# Side-chain changes in an antibody Fv directed at VPS28-1

The starting design was an antibody Fv modelled against a largely helical surface of Arabidopsis thaliana vacuolar protein sorting-associated protein 28 homolog 1 (VPS28-1). Every structure and effect described here came from computational prediction, not measurement.

Target: MEVKLWNDKREREMYENFAELYAIIKATEKLEKAYIRDLISPSEYETECQKLIVHFKTLSASLKDMVPNIERFAETYKMDCSAAVYRLVTSGVPATVEHRAAASASTSSSASVVAECVQNFITSMDSLKLNMVAVDQVYPLLSDLSASLNKLSILPPDFEGKIKMKEWLLRLSKMGASDELTEQQARQLHFDLESSYNSFMAALPNAGN

Starting design: VH: QVQLVQSGAEVKKPGASVKVSCKASGYTFFQYGINWVRQAPGQGLEWMGWISAFMGSTDYAQKVQGRVTMTADTSTSTAYMDLRSLRSDDTAVYYCARDRNMLPYYGMDVWGQGTTVTVSS VL: DIVMTQTPLSLSVTPGQPASISCKSSQSLLHSDGKTYLYWYLQKPGQPPQLLIYEVSNRFSGVPDRFSGSGSGTDFTLKISRVEAEDVGIYYCMQGMKLPLTFGQGTKVEIK

Backbone model:
Amino acid sequence: MEVKLWNDKREREMYENFAELYAIIKATEKLEKAYIRDLISPSEYETECQKLIVHFKTLSASLKDMVPNIERFAETYKMDCSAAVYRLVTSGVPATVEHRAAASASTSSSASVVAECVQNFITSMDSLKLNMVAVDQVYPLLSDLSASLNKLSILPPDFEGKIKMKEWLLRLSKMGASDELTEQQARQLHFDLESSYNSFMAALPNAGN
Amino acid sequence: QVQLVQSGAEVKKPGASVKVSCKASGYTFFQYGINWVRQAPGQGLEWMGWISAFMGSTDYAQKVQGRVTMTADTSTSTAYMDLRSLRSDDTAVYYCARDRNMLPYYGMDVWGQGTTVTVSS
Amino acid sequence: DIVMTQTPLSLSVTPGQPASISCKSSQSLLHSDGKTYLYWYLQKPGQPPQLLIYEVSNRFSGVPDRFSGSGSGTDFTLKISRVEAEDVGIYYCMQGMKLPLTFGQGTKVEIK
Repeated sequence: MEVKLWNDKREREMYENFAELYAIIKATEKLEKAYIRDLISPSEYETECQKLIVHFKTLSASLKDMVPNIERFAETYKMDCSAAVYRLVTSGVPATVEHRAAASASTSSSASVVAECVQNFITSMDSLKLNMVAVDQVYPLLSDLSASLNKLSILPPDFEGKIKMKEWLLRLSKMGASDELTEQQARQLHFDLESSYNSFMAALPNAGN
Repeated sequence: QVQLVQSGAEVKKPGASVKVSCKASGYTFFQYGINWVRQAPGQGLEWMGWISAFMGSTDYAQKVQGRVTMTADTSTSTAYMDLRSLRSDDTAVYYCARDRNMLPYYGMDVWGQGTTVTVSS
Repeated sequence: DIVMTQTPLSLSVTPGQPASISCKSSQSLLHSDGKTYLYWYLQKPGQPPQLLIYEVSNRFSGVPDRFSGSGSGTDFTLKISRVEAEDVGIYYCMQGMKLPLTFGQGTKVEIK
């Protein structure tokens, strides 16, 4: 004979929600420990941690009248889940995301390098609009742009702009200093600069806010 | 309509045990914690412990740790307090009281009528 | 354990006059969640305690508006603006900040 734990569907859902809250906190603690112990890759950890955080936020919101304080819930049930409580309640983001945000905030040179990149993109595109197409006019502009992009550590090594500018610098290095880009080459370079600039702006942290 | 009804008075000798029942009605039993509070004759209120009707987790006052067991039977909506190795200073009225929350921090909004336990030789 | 100290321990009040009960805690009852875990109960003669005030100042359902709670940190007050005959009993403050839950010693309120 089965023991009935609830009287209707609403009570069953509430019981299951409490059990799920307990399970999410436990699972997050195990995930945090696995990450600290290098048992899971940073990318796998971040993906799984984000899933838990999203699920936790939805569930804790639906339970807030009955569980108004998650820290007290974990303490009272003796869960020994201090890392999970920090992650879910205090931080609200995976440790990998938190570390990247802290690194960005602590270096003013990152903001300066971003401004340098933007200036070099705009200068290069405007110079082409003014029909400055001699190799000795174009090469320094792309060299400055490439150097500034390489200073910016938040861009991946395979960032489109880094690749395209390196290719153009190689082409220009095989030309004479007073040689000029053909009309076709100038249009292609302008397109490559615009495409790279749009990709650069999309790759910046907090770009959508 | 929310109600806690306790078992009747008990007279015990030192060294005996007592088990007080607390029957809940009018609400979803597992959603709220149950505290046990006692009051010796002419004295104030003393918290004895708490039980979660959701998971059966307990926390006991140090003074009674090792002598008390609190249980909850969800199928009957009944909480129990079993106090063993009774002493004369356990003579008191024993109350069960529902917390406003599943955790024991939010105030006791419904109280049982009390169960008098007398321990005398 | 958090010690709760009530003053006075006994109070004799002419009907219709105000009454004030002080409760002091040995530690702050303000939690990091922004809530203050202080409660007031009334135990009328021959009855179990009943909740009057939760979280310092919130009257529980059915509690007359002549009852008010105030205070912060470690110092709290229960006020009865006009004491009535039905208000006779013992008043307890309680903390919900830490287990074990602890009560003040009680304040007995009598008429005349």

Numbering runs sequentially along each chain. Binder residues are labelled VH or VL, and unlabelled residues belong to the target.

VH F30 and VH F54 lay against the helix bearing Y15 and F18. CDR-H3 covered R72, F73, T76 and Y77, VH D59 formed a salt bridge with K78, and the VL loops gathered around R72. Each candidate was compared with the best design so far, called the parent sequence.

## VH S52Y, VH M55F and VH P104N

VH S52Y, VH M55F and VH P104N together weakened predicted binding. VH Y52 rested on T76 and Y77 but lacked the serine's hydrogen bond to Y77. VH F55 kept the methionine's partners, Y22 and Y77, while VH N104 gave up the proline's contact with T76. The pose shifted, drawing VH F30 off M14 and F18, perhaps to accommodate the added bulk.

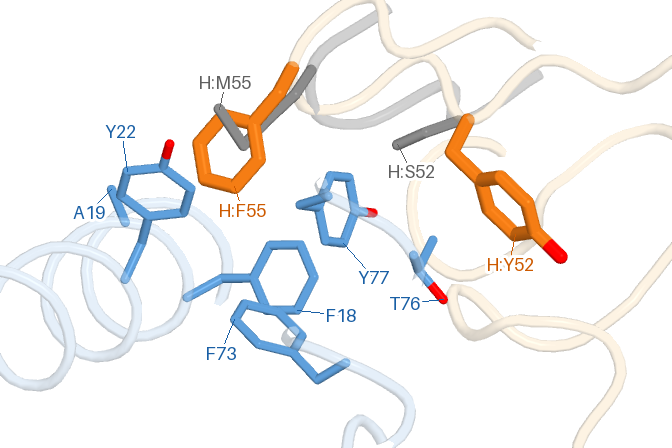
VH M55F and VH S52Y near Y22, T76 and Y77, with old side chains gray, new ones orange and target residues blue. Only one of the repeated predictions is pictured each time, with dashes for its possible hydrogen bonds; only those that persist from model to model count as bonds in the text.

## VH F30W, VH F54L and VL H31Y

Checked in silico, VH F30W, VH F54L and VL H31Y looked like an upgrade. Where VH F30 had touched M14, Y15 and F18, the tryptophan spanned R10, E11, M14 and M66, and the smaller VH L54 now covered the former patch. VL Y31 kept the histidine's contact with R72, reached E71 and hydrogen-bonded to E75. The wider coverage plausibly outweighed a lost hydrogen bond from VH T28 to E11. All three changes were carried forward.

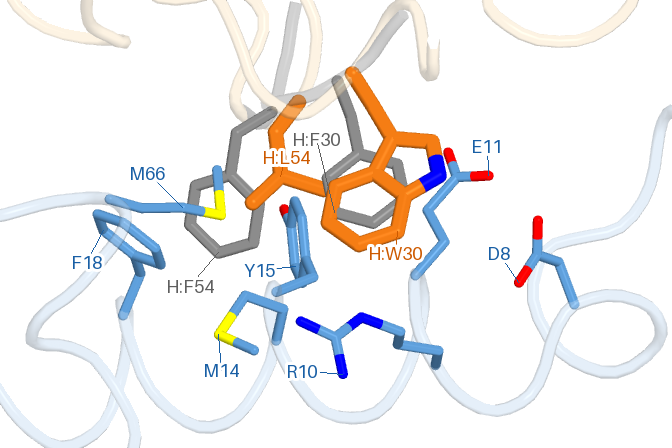
VH F30W and VH F54L near E11, M14, F18 and M66, with the old binder laid onto the new pose.

## VH D59T, VL Y37W and VL G96E

With VH D59T, VL Y37W and VL G96E, the candidate was predicted to bind far more loosely than the parent sequence. Neutral threonine could not preserve the salt bridge to K78, and VH Y105 lost its hydrogen bond to T76. Both VL positions kept their contacts with R72. The lost polar interactions offered a likely explanation, although no change was isolated.

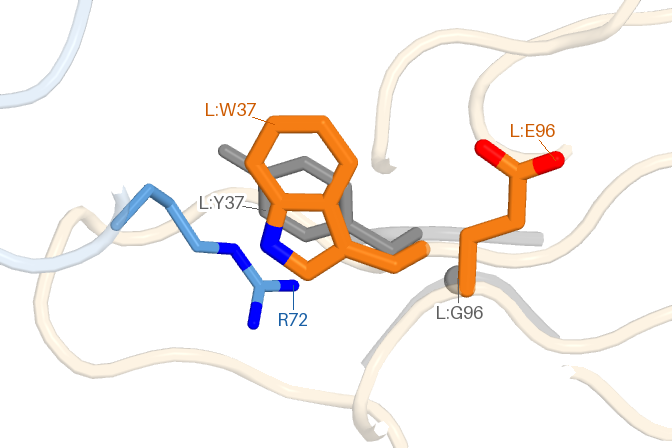
VL Y37W and VL G96E beside R72.

## VH W30F, VH L54K and VL Y31H

For this binder, VH W30F, VH L54K and VL Y31H greatly hindered predicted binding, and no reliable pose emerged. Two changes were reversions, so the candidate differed from the starting design only by lysine at VH 54. A charge was probably ill suited to the hydrophobic patch of M14, Y15 and F18.

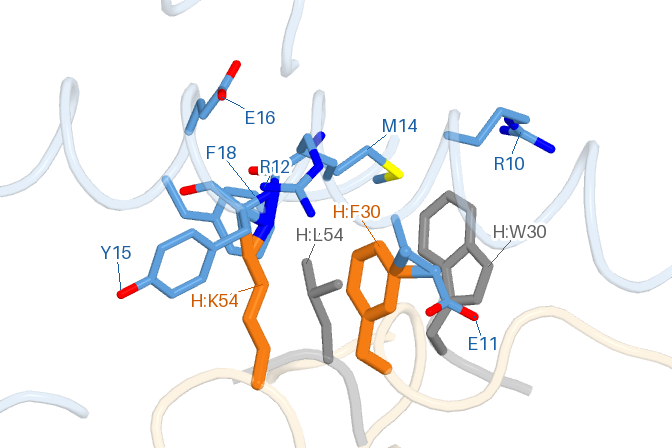
VH L54K and VH W30F with R10, M14, Y15 and F18.

## VH L54Y, VL D33N and VL G96D

Modelling VH L54Y, VL D33N and VL G96D suggested much poorer binding. In the parent sequence, these positions had met the Y15 patch, N69 and R72, respectively. The new pose was too uncertain for its contacts to explain the decline.

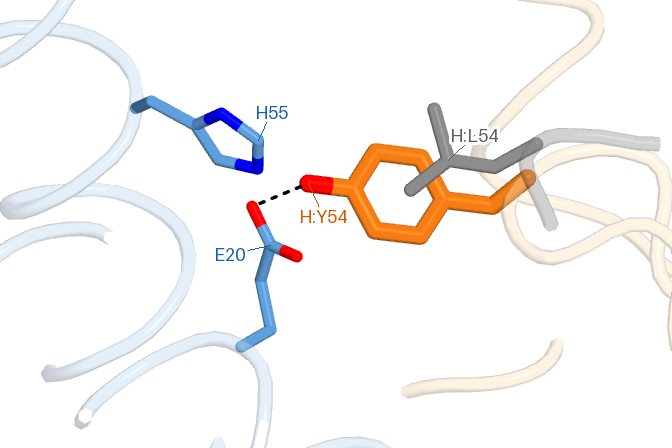
VH L54Y with E20 and H55, the old binder laid onto the new pose.

## VH M55F, VH S57V and VL Y37Q

VH M55F, VH S57V and VL Y37Q amounted to a downgrade in computed binding. VH F55 kept F18 but exchanged Y15 for Y22 and Y77. VH V57, lacking a hydroxyl, lost the hydrogen bond to Y77, while VL Q37 replaced ring packing against R72 with a hydrogen bond. VH W30 also slid from R10, E11 and M14 toward Y15 and F18, so the cost may have been spread across the interface.

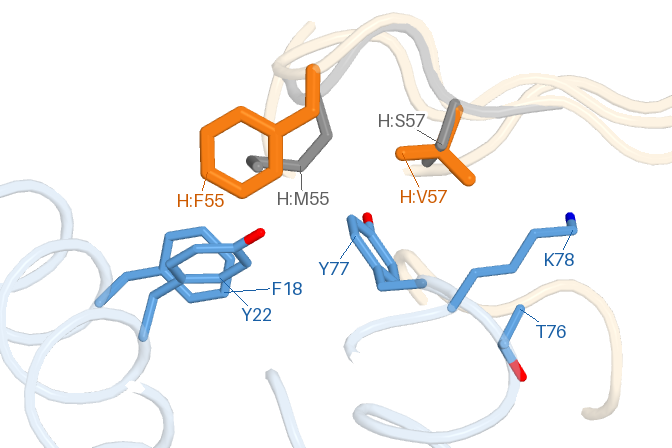
VH M55F and VH S57V near F18, Y22 and Y77, the old binder laid onto the new pose.

## VH M55E, VH S57Y and VL G96S

VH M55E, VH S57Y and VL G96S strengthened predicted binding. VH E55 kept Y15, left F18 and hydrogen-bonded to Y77. VH Y57 lay against Y77 without the serine's hydrogen bond, and VL S96 preserved the backbone bond to R72. Glutamate apparently took over the polar role at Y77 while tyrosine supplied a broader packing surface. All three changes entered the parent sequence.

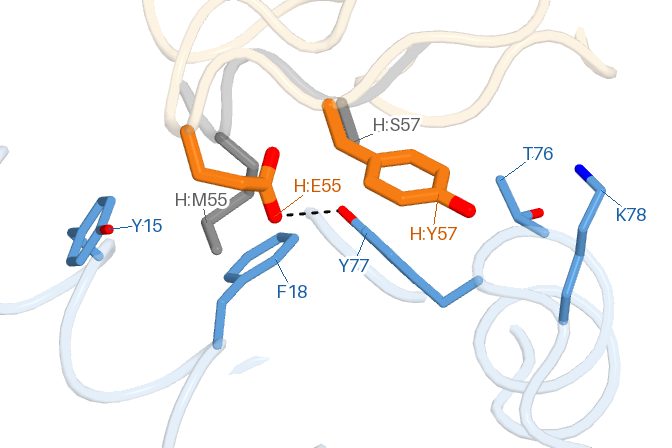
VH M55E and VH S57Y near Y15, F18 and Y77.

## VH E55K, VH Y57S and VL S96G

In silico, VH E55K, VH Y57S and VL S96G looked like a severe downgrade, with no dependable pose. The candidate matched the previous parent sequence except for lysine in place of methionine at VH 55. Since both methionine and glutamate had been accommodated there, positive charge seemed unwelcome near Y15 and Y77.

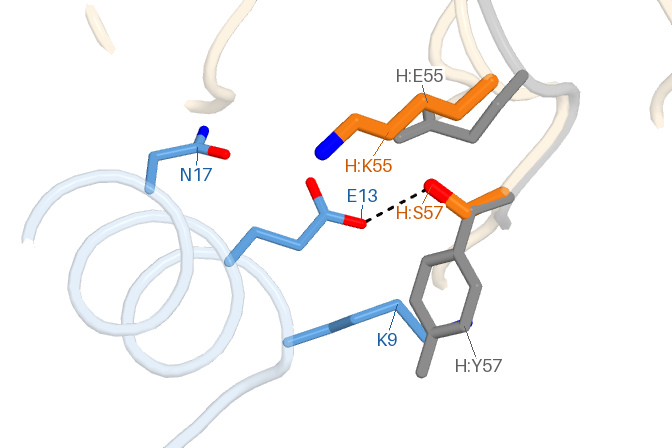
VH E55K and VH Y57S with K9, E13 and N17, the old binder laid onto the new pose.

## VH W30S, VH Y57S and VL S96G

The candidate bearing VH W30S, VH Y57S and VL S96G was computed to be a far looser binder. VH S30 offered a hydrogen bond to E11 in place of the tryptophan's extensive packing, and VH S57 only grazed Y77. VL G96 retained the backbone bond to R72. Removing both aromatic side chains probably left too little surface in contact.

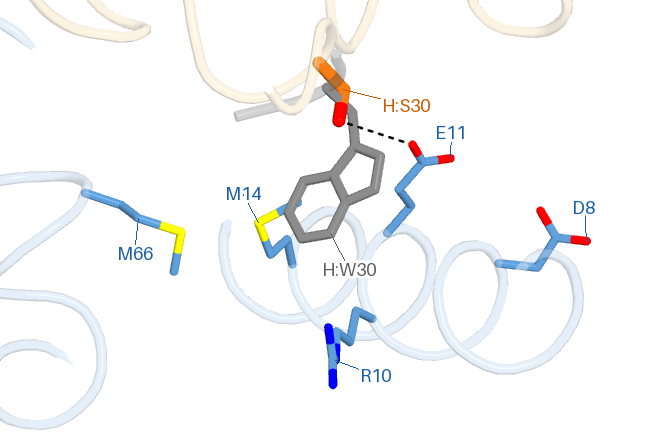
VH W30S near R10, E11, M14 and M66.

## VH Y106I

VH Y106I alone sharply hindered modelled binding. The tyrosine had rested on P68, which isoleucine scarcely reached, and neighbouring VH Y105 lost its hydrogen bond to T76. Aromatic rings stack well on proline, and this one may also have braced CDR-H3.

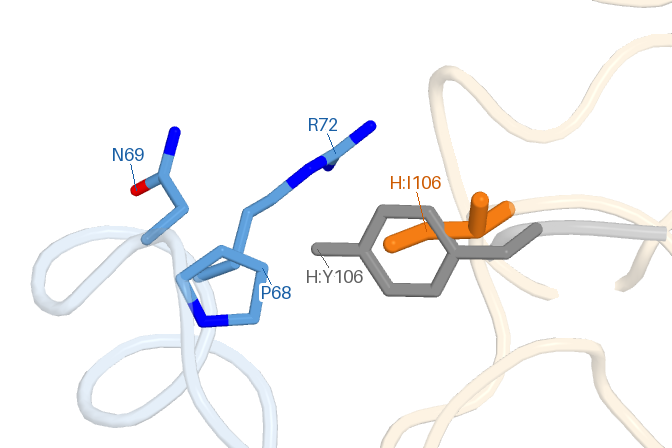
VH Y106I near P68, N69 and R72.

## VL Y31Q

Evaluating VL Y31Q suggested poorer predicted binding. Glutamine stayed against R72 and hydrogen-bonded to N69, but surrendered the contact with E71 and the bond to E75. Tyrosine's combination of ring and hydroxyl appeared to suit this helix better.

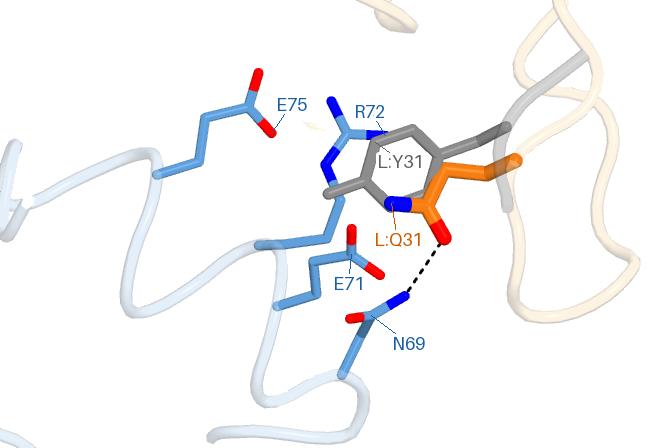
VL Y31Q near N69, E71, R72 and E75.

## VH Q31H

VH Q31H was essentially neutral for predicted binding. Glutamine had only brushed R10 and M66, whereas histidine settled against M66. That contact seemed to add little, and the change was not kept.

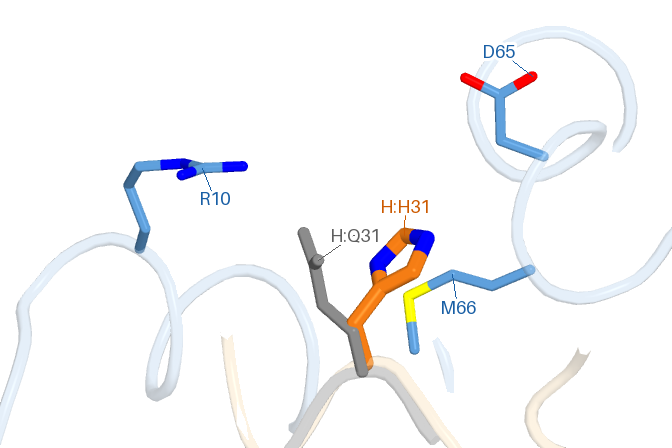
VH Q31H near R10, D65 and M66.

## VH Q31R and VH M102F

VH Q31R and VH M102F strengthened computed binding. The longer arginine lay along M66 and donated a hydrogen bond to the backbone of D65. VH F102 met F18 and M66 as methionine had, although its rigid ring may have filled the space better. Either change could have been responsible, and both entered the parent sequence.

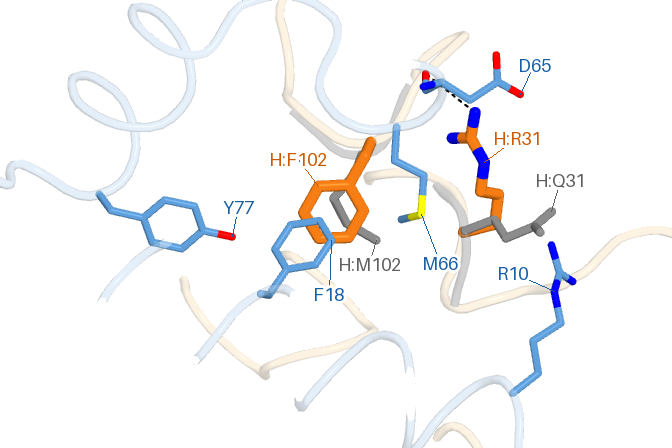
VH M102F and VH Q31R near F18, D65 and M66.

## VH Y105Q

Checked computationally, VH Y105Q looked like a downgrade. Glutamine still touched R72 but lacked the tyrosine's hydrogen bond to T76, probably through shorter reach. Packing of VL Y31 against E75 and VL Y37 against R72 also disappeared.

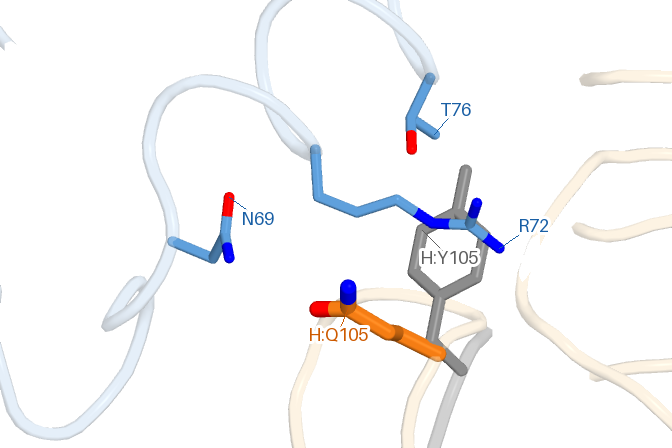
VH Y105Q near N69, R72 and T76.

## The final design and the target's preferences

The best design carried VH F30W, VH Q31R, VH F54L, VH M55E, VH S57Y, VH M102F, VL H31Y and VL G96S. It ranked far above the starting design, and its interface was predicted with confidence.

Final design: VH: QVQLVQSGAEVKKPGASVKVSCKASGYTFWRYGINWVRQAPGQGLEWMGWISALEGYTDYAQKVQGRVTMTADTSTSTAYMDLRSLRSDDTAVYYCARDRNFLPYYGMDVWGQGTTVTVSS VL: DIVMTQTPLSLSVTPGQPASISCKSSQSLLYSDGKTYLYWYLQKPGQPPQLLIYEVSNRFSGVPDRFSGSGSGTDFTLKISRVEAEDVGIYYCMQSMKLPLTFGQGTKVEIK

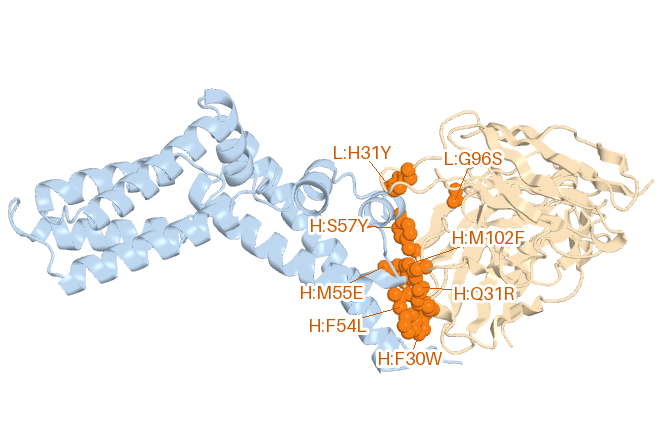
The final complex, with the target pale blue, the binder pale orange and side chains differing from the start as orange spheres.

On the surface formed by M14, Y15, F18 and M66, the predictions favored hydrophobic side chains: tryptophan at VH 30, leucine at VH 54 and phenylalanine at VH 102, with VH R31 reaching the D65 backbone. Around Y77 and K78, they favored a hydrogen-bond acceptor at VH 55, an aromatic ring at VH 57 and an acid at VH 59. These preferences came from grouped changes and were therefore tentative.

Single changes gave firmer support to tyrosine at VH 105, VH 106 and VL 31, along the stretch from P68 to T76. The predictions argued against replacing those rings with smaller side chains, against lysine at VH 54 or VH 55 and, less directly, against shrinking VH W30 or giving up the salt bridge to K78.